The target is a DUF2750 domain-containing protein from Gammaproteobacteria, and the binder is a 69-residue minibinder. The site poses a mixed chemical problem. Target residues F31, F43, Y70, W79 and L83 offer greasy and aromatic surface, which rewards close-fitting nonpolar side chains. Among them sit charged groups, K41 on one side and D77 and E78 on another, which reward partners of opposite charge. Strand residues such as F31 and T33 also have backbone groups that can hydrogen-bond. A binder has to satisfy all three demands at once.

Structures and outcomes alike are computed, with a model judging each interface; nothing here is measured.

Target sequence: MATSNETRWELFVQEVAEHGLVWTIEKDGQFVTSNNRHGTKCFPWWSSRERVIAQINQVPAYTGYIQSGYEWRTFLDEWVPSLRQAKCLLGVNYSGKTNVGLDLPIDEVINAVKMARSNLG

Starting binder sequence: SEEREKEIERLIEKKAPRFLLKKAFEAEEESGSAEEGEDGIYIISLSKKEYEEVMREVVKEVIEELKKQ

This is the structural model for those sequences.
């Protein structure tokens, strides 16, 4: 069953809000980005460990990278400032061998997760 | 003490991404660190020397913050 961008987004927000973790890939000062069709840098994030591992296993450019999970608070405090300075979008739940997903403004993602977390408690 | 050492290590791991990412983006801007992408995927990286320099700065920052408490 093909995953729609709406489903991709809904699962990201739900899983991050419920588990308090967000995942990326990295390797000792090496980071991987992509560009959207306008040339804007997109930094990839996944809402579960299994999702990021799946991409490492099937996207050749990710070979050799390691999944890294961060608490939501750590993402906000330690990652977001640099991502904002670099004017990145967030690549949300990239999937499949073609590594497709949704590229969203940082604040849109943060606000949605914050709203979902407050609704849970 | 052992608890203080573990606290320092935790803070280093927590703070290191910010410093590393900032340096990696600065190096990309100066030209040579980002590889031309395959199908829109780009690697942004530090040299081993740059990585080690950043990690020394992270350690210094963590120690200085703990001293101010």
């Amino acid at each position: 069953m093909a995953t729609s961008n709406e489903t991709r987004w809904e699962l990201f927000v739900q899983e991050v809000a419920e588990h308090g973790l967000v995942w990326t890939i990295e390797k000792d000062g090496q980071f991987v980005t992509s560009n959207n069709r306008h040339g804007t840098k997109c930094f990839p994030w996944w809402s579960s460990r299994e999702r990021v591992i799946a991409q490492i296993n099937q996207v050749p450019a990710y070979t050799g990278y390691i999944q890294s999970g961060y608490e939501w608070r750590t993402f906000l405090d330690e990652w977001v400032p640099s991502l904002r300075q670099a004017k990145c979008l967030l690549g949300v739940n990239y999937s499949g061998k073609t590594n497709v997903g949704l590229d969203l403004p940082i604040d849109e993602v943060i606000n949605a997760v914050k709203m979902a977390r407050s609704n849970l408690g | 003490s052992e608890e203080r050492e573990k606290e320092i290590e935790r803070l280093i791991e927590k703070k290191a991404p910010r410093f590393l990412l900032k340096k990696a983006f600065e190096a990309e801007e100066e030209s040579g660190s980002a590889e031309e992408g395959e199908d829109g995927i780009y690697i942004i990286s530090l040299s081993k020397k740059e990585y080690e320099e950043v990690m020394r700065e992270v350690v210094k920052e963590v120690i200085e913050e703990l001293k101010k408490q």

The starting design is the first reference. The model cannot place it reliably on the target, so its contacts are unknown. A mutant replaces the reference only if it is predicted to be better.

What happens when E28K, in helix 1, is combined with Y51F, in helix 2? The first reverses a charge; the second removes a hydroxyl and keeps the ring.

Prediction: predicted affinity is lower for E28K/Y51F, and the reference stays. Neither the old nor the new side chains have a dependable placement, so contacts cannot explain the drop. Nor can the pair show which mutation is responsible.

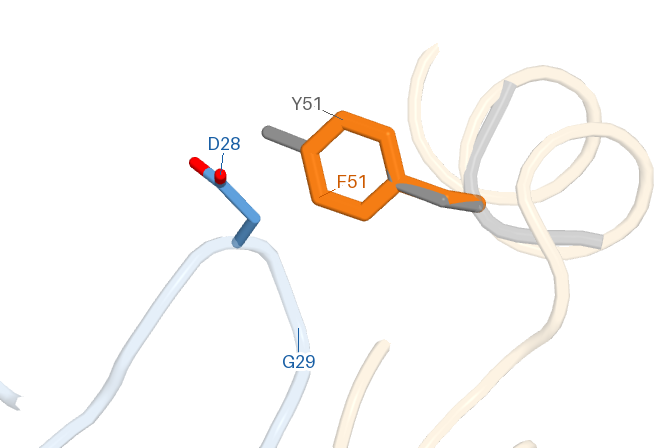
Close-up of Y51F near target residues D28 and G29, with the old side chain in gray, the new one in orange and the target's residues in blue. Dashes in these pictures mark polar contacts in a single prediction; the text follows the consensus of the predictions, so the two can differ.

Does K15F/L21D suit the site? Both positions are in helix 1; one trades a positive charge for an aromatic ring, the other a greasy side chain for a negative charge.

Prediction: the mutant comes out behind, and the reference is unchanged. With no trustworthy pose on either side, the cause stays open. One plausible inference is that an acid at position 21 is costly if that side chain faces nonpolar surface.

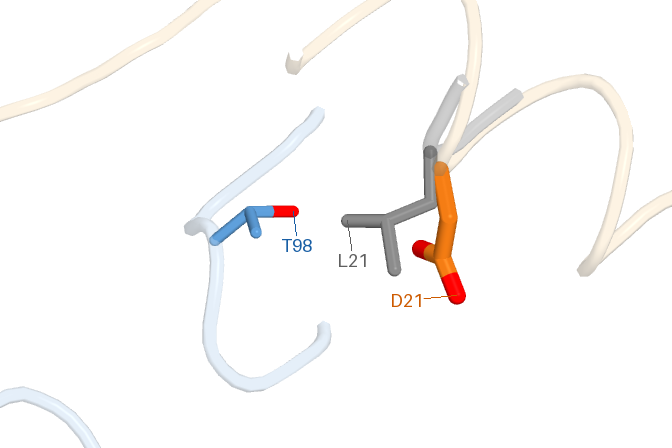
Close-up of L21D, with the old binder laid onto the new pose and target residue T98 drawn.

How does R18K/G40H fare? R18K, in helix 1, keeps the positive charge but changes the group that carries it. G40H puts a bulky ring into a loop where there was no side chain.

Prediction: R18K/G40H is computed to be unfavorable, so the reference stands. The interface is again unresolved before and after. Lysine has fewer hydrogen-bonding groups than arginine, which may matter, but G40H could equally be the source of the loss.

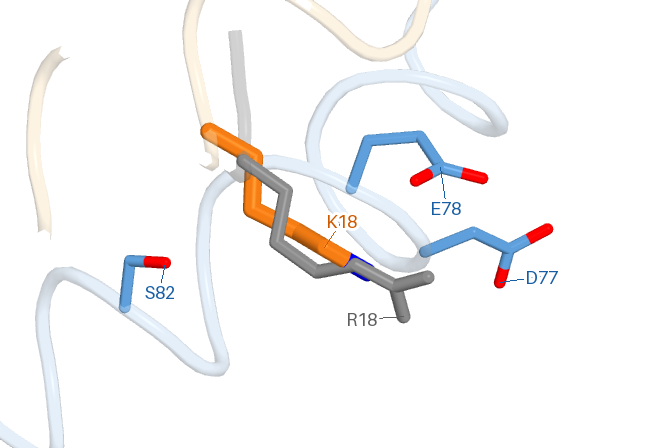
Close-up of R18K with target residues D77, E78 and S82.

What does F25S/S45N do? In helix 1 a large aromatic becomes a small polar residue; in a loop, serine becomes the larger, still polar asparagine.

Prediction: predicted affinity falls, and the reference carries on. No contacts can be assigned to either version. Losing the phenylalanine's large nonpolar surface is a reasonable suspect, though the pairing leaves that unproven.

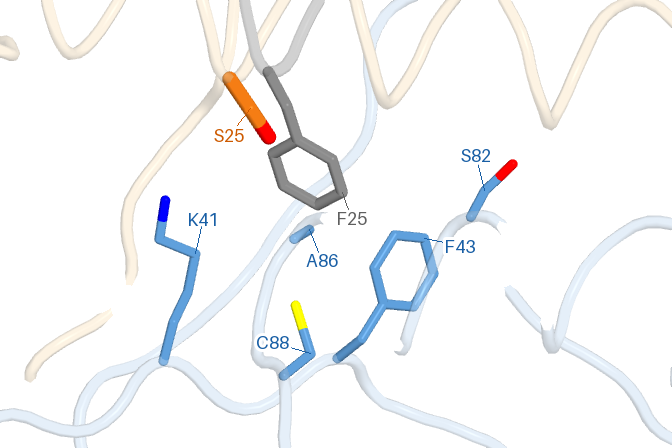
Close-up of F25S with target residues K41, F43, S82, A86 and C88.

Is E28K better paired with S45T? The helix 1 charge reversal returns, now beside a loop mutation that adds only a methyl group.

Prediction: this mutant is also behind the reference, which is kept. E28K has now been part of two unfavorable pairs, which hints that a positive charge is unwelcome there. It has not been tried alone, and the model gives no reliable pose to check.

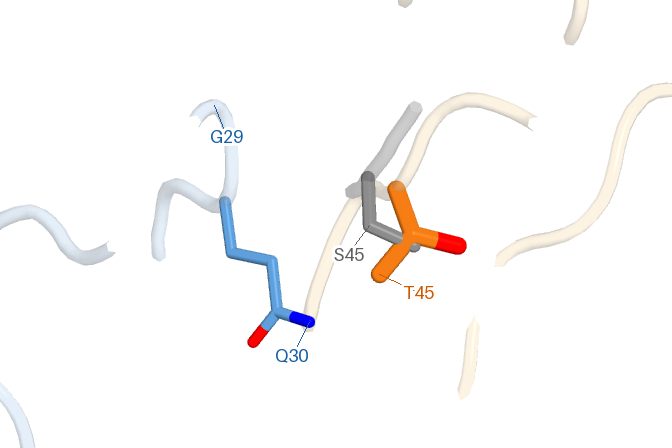
Close-up of S45T with target residues G29 and Q30.

And S45P/Y51F? Proline stiffens the loop and removes a backbone hydrogen-bond donor, while the helix 2 tyrosine again gives up its hydroxyl.

Prediction: predicted affinity is lower once more, and the reference is retained. The hydroxyl of Y51 may be useful, since both pairs lacking it do worse, but each had a partner mutation. Contacts remain unassigned.

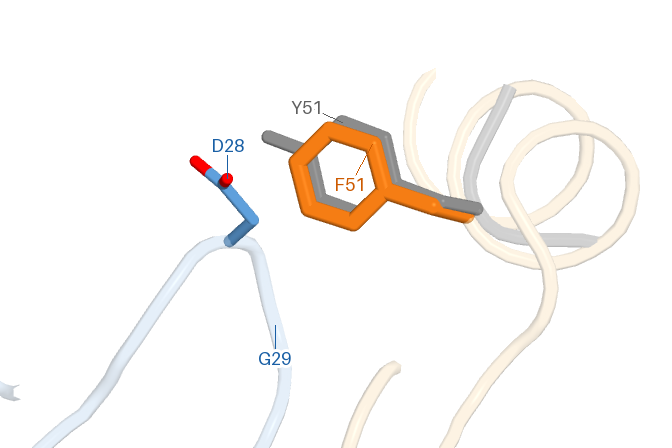
Close-up of Y51F in the S45P/Y51F mutant, with target residues D28 and G29.

What if I44L, in strand 2, is joined by L46Q in the loop just after it? One reshapes a greasy side chain at constant size; the other replaces a greasy side chain with a polar amide.

Prediction: I44L/L46Q comes out ahead and becomes the new reference. Contacts can now be assigned. L44 shares a backbone-to-backbone hydrogen bond with the target's F31 and rests its side chain against the same residue, while the side chain of Q46 hydrogen-bonds to the backbone of G29. The likely reading is that greasy meets greasy and polar meets polar, but the gain belongs to the pair.

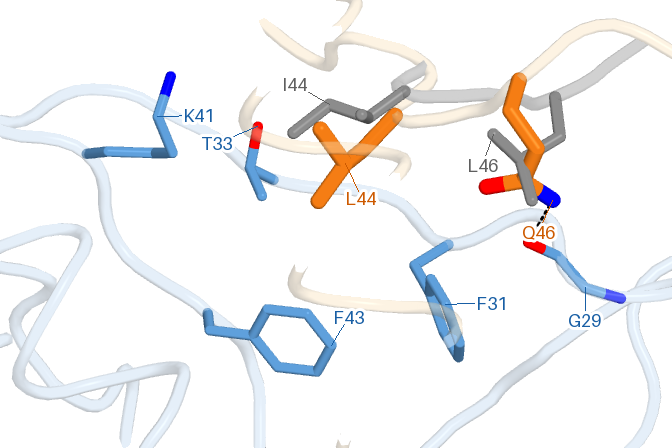
Close-up of I44L and L46Q with target residues G29, F31, T33, K41 and F43.

Can helix 1 accept K15Y/F25H? Both new residues are aromatic, but one gives up a charge and the other gives up greasy character.

Prediction: predicted affinity falls sharply, and the reference holds. There, K15 forms a salt bridge with the target's E78, and F25 lies against K41, A86 and C88. The mutant has no reliable placement. Tyrosine cannot supply the lost charge and histidine is more polar than phenylalanine, so either mutation could contribute.

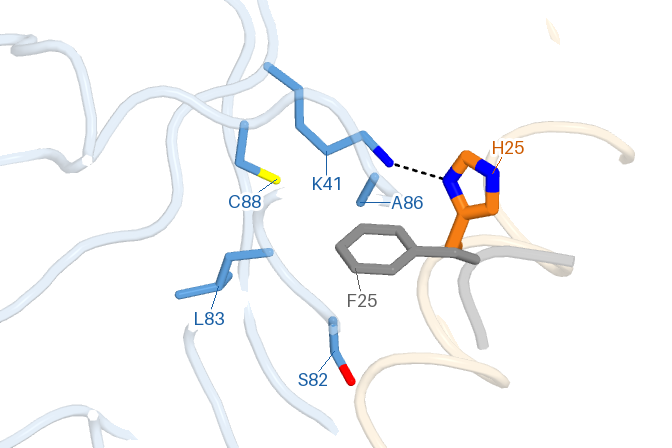
Close-up of F25H with target residues K41, S82, L83, A86 and C88.

What does E13H do on its own? It swaps an acid for an aromatic ring that can also hydrogen-bond, near the start of helix 1.

Prediction: E13H is computed to be favorable and joins the reference. E13 has only a marginal contact with the target's Y70. H13 lies against Y70, and its side chain hydrogen-bonds to the backbone of G69. The gain comes despite losses elsewhere: the K15 salt bridge with E78 and a hydrogen bond from R18's backbone to S82. Histidine's mix of ring and polar atoms plausibly suits this spot.

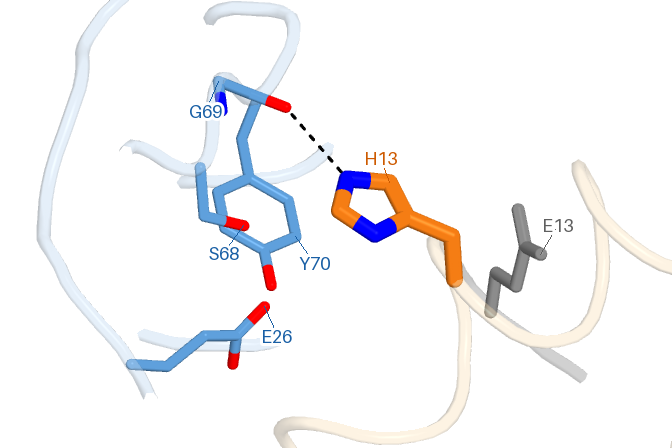
Close-up of E13H with the target's own E26, S68, G69 and Y70.

How does F25D/Q46L perform? Helix 1 exchanges an aromatic for an acid, and the loop returns to the leucine of the starting design.

Prediction: the mutant lands far behind, so the reference is unchanged. In the reference, F25 touches K41, L83, A86 and C88, and the side chain of Q46 bonds to the backbone of G29. Neither contact can be assigned in the mutant. Aspartate could in principle attract K41, but it offers little to the nonpolar neighbors; leucine's side chain cannot hydrogen-bond at all. The two effects are not separable.

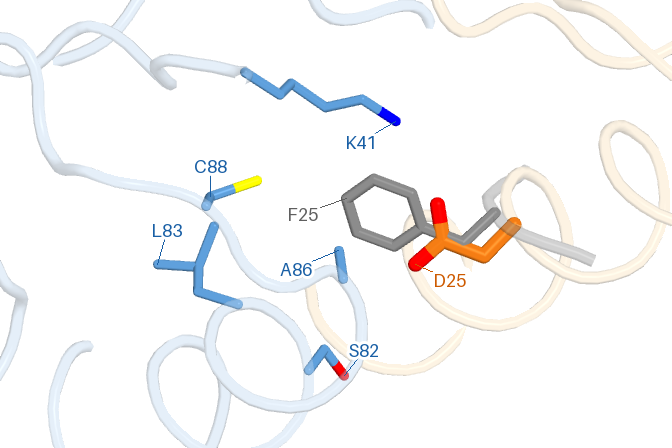
Close-up of F25D with target residues K41, S82, L83, A86 and C88.

Does K15E/R18F work? Helix 1 loses two positive charges, one to an acid and one to an aromatic ring.

Prediction: predicted affinity is much lower, and the reference remains. Its K15 has only a slight contact with E78, whereas R18 is well engaged with that residue through a salt bridge, side-chain packing and a backbone-to-backbone hydrogen bond. The mutant's pose is unreliable. Removing positive charge beside the acidic E78 is the probable problem, with the shares of the two mutations unknown.

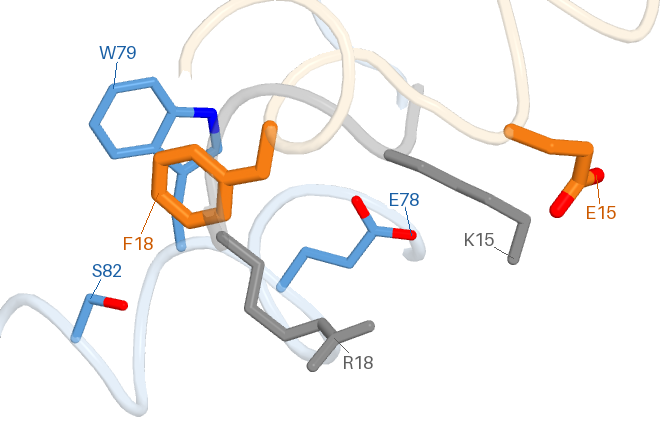
Close-up of K15E and R18F with target residues E78, W79 and S82.

What about F19Q, in helix 1, with V62A, in helix 2? One makes a large greasy residue polar; the other trims a small greasy one.

Prediction: F19Q/V62A rises above the reference and replaces it. Neither position has a lasting target contact before or after, so the benefit is not a direct one. Elsewhere, R18's side chain gains a hydrogen bond to the backbone of D77, while Y42 loses its packing against N35. These shifts do not clearly account for the result.

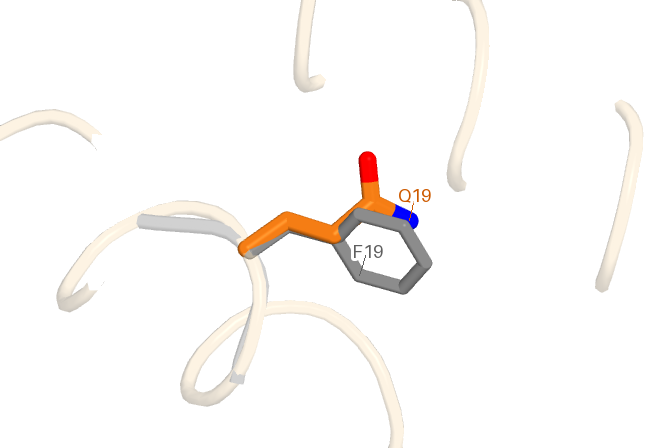
Close-up of F19Q, where no target residue is close enough to be drawn.

Can L21Q, tested alone in helix 1, hold its place? Glutamine is similar in length to leucine but polar.

Prediction: predicted affinity drops steeply, and the reference stays. L21 nestles against the target's F31, F43, W79 and S82; Q21 has no reliable placement. With a single mutation, the loss can be assigned to this position. The simplest inference is that a polar amide is poorly matched to three aromatic neighbors.

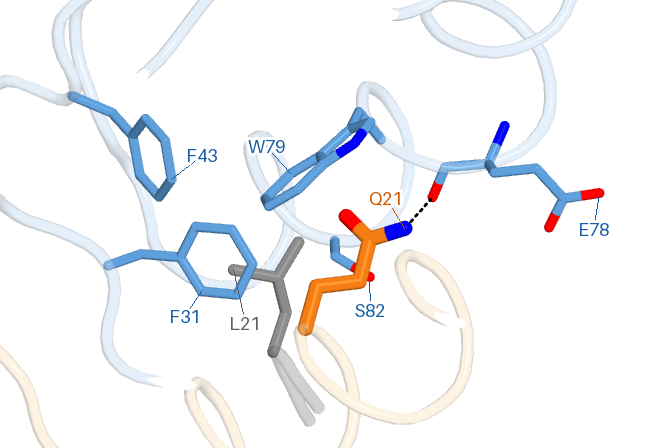
Close-up of L21Q with target residues F31, F43, E78, W79 and S82.

What follows from E26K/A27L, two neighbors in helix 1? One reverses a charge, the other enlarges a small side chain.

Prediction: the mutant is behind, and the reference is kept. Neither position has a steady contact with the target in either version. The losses appear elsewhere: R18's hydrogen bond to the backbone of D77 and L20's packing against G29. An indirect effect is likely, but its origin is unclear.

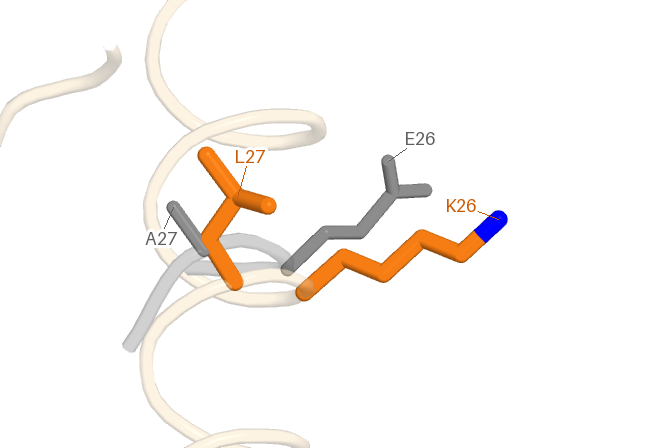
Close-up of E26K and A27L, where no target residue is close enough to be drawn.

Does R18L/L21F improve helix 1? A charged residue becomes greasy, and a greasy one becomes larger and aromatic.

Prediction: R18L/L21F is computed to be strongly unfavorable, leaving the reference in place. There, R18 bonds to the backbone of D77 and pairs with E78, while L21 fills the space by F31, F43, W79 and S82. Both sets of contacts become unassignable. Leucine cannot replace arginine's charge, and phenylalanine may be too bulky for position 21, but the pair does not tell these apart.

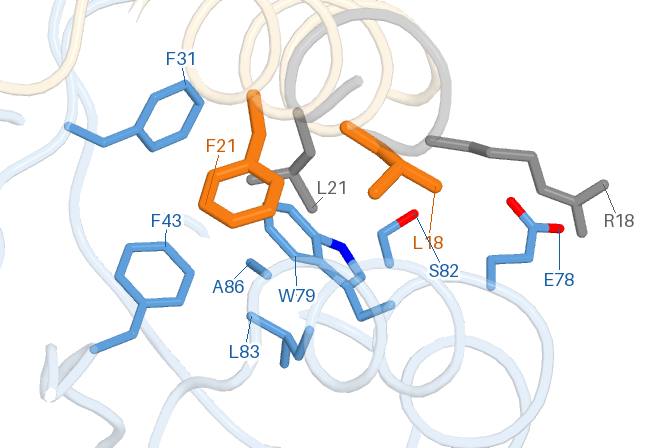
Close-up of R18L and L21F with target residues F31, F43, E78, W79, S82, L83 and A86.

How much does the side chain at position 44 matter? L44V tests it alone, shortening a greasy residue in strand 2.

Prediction: the mutant falls far behind, and the reference survives. The backbone-to-backbone hydrogen bond with F31 is still there, but the packing of L44 against F31 and T33 is gone, and the whole pose shifts. Valine is smaller and probably fails to fill the same space.

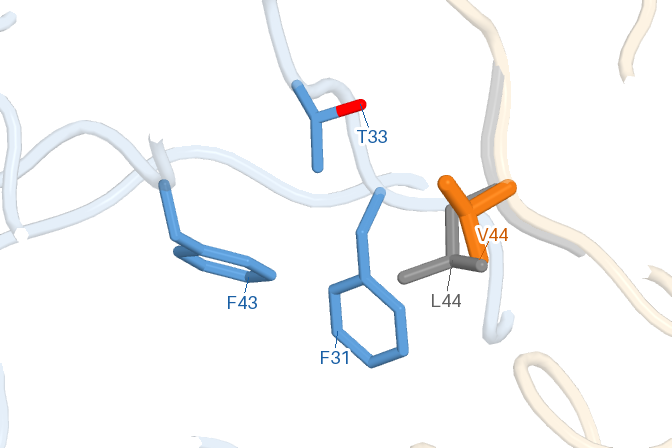
Close-up of L44V with target residues F31, T33 and F43.

Finally for helix 1, what does A24V/E26K do? One mutation adds greasy bulk; the other swaps a negative charge for a positive one.

Prediction: predicted affinity is higher, and the mutant becomes the reference. A24 has no steady target contact, whereas V24 rests against F31. F25 also gains contact with F43. K26, like E26, does not settle on the target. Added nonpolar surface at position 24 is the likelier contributor, though E26K cannot be excluded.

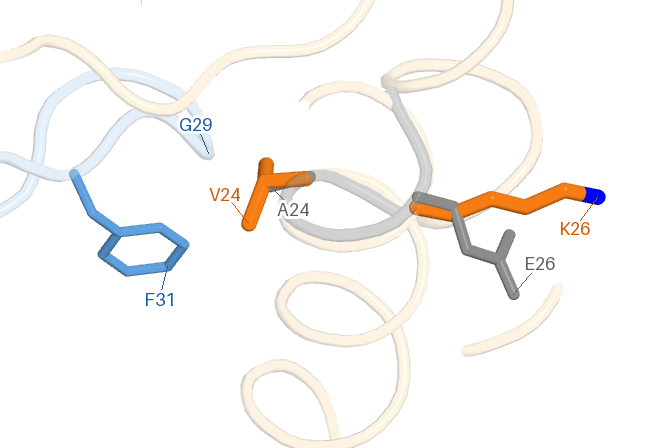
Close-up of A24V and E26K with target residues G29 and F31.

This last reference is the best design overall, with predicted affinity far above that of the start. It carries E13H, F19Q, A24V, E26K, I44L, L46Q and V62A.

Final binder sequence: SEEREKEIERLIHKKAPRQLLKKVFKAEEESGSAEEGEDGIYILSQSKKEYEEVMREVVKEAIEELKKQ

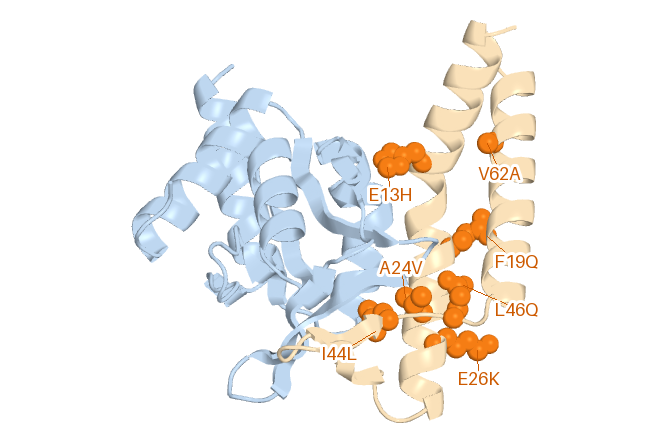
The whole final complex, with the target in pale blue, the binder in pale orange and the side chains that differ from the start shown as orange spheres.

What does this target want from a binder? The predictions favor a greasy face on helix 1, flanked by well-placed charges. L21 is the best-supported position: glutamine alone is very costly there, and the pairs containing aspartate or phenylalanine also do worse. Leucine's size and nonpolar character seem to matter together. F25 meets a broad surface that includes F43, L83 and A86; serine, histidine and aspartate all appear in losing pairs, so a large nonpolar aromatic is the sensible choice, if not an isolated one. L20 and V24 extend this face to F31.

At position 18 the predictions favor arginine, which reaches D77 and E78. Lysine, phenylalanine and leucine all lose there, always with a partner. E28 forms a salt bridge with K41 in the final design, which fits the poor showing of both E28K pairs. H13, supported by a single mutation, suits the spot beside G69 and Y70.

On strand 2, backbone pairing with F31 and T33 needs help from side chains: L44V alone keeps the bond to F31 yet loses heavily. Just beyond, a polar Q46 can reach the backbone of G29, though its value is only known in combination.

What to avoid, then, is polar or charged replacements on the greasy face, loss of positive charge near D77 and E78, and trimming of L44. Positions without target contact still deserve care, because F19Q/V62A helps and E26K/A27L hurts for reasons the contacts do not settle.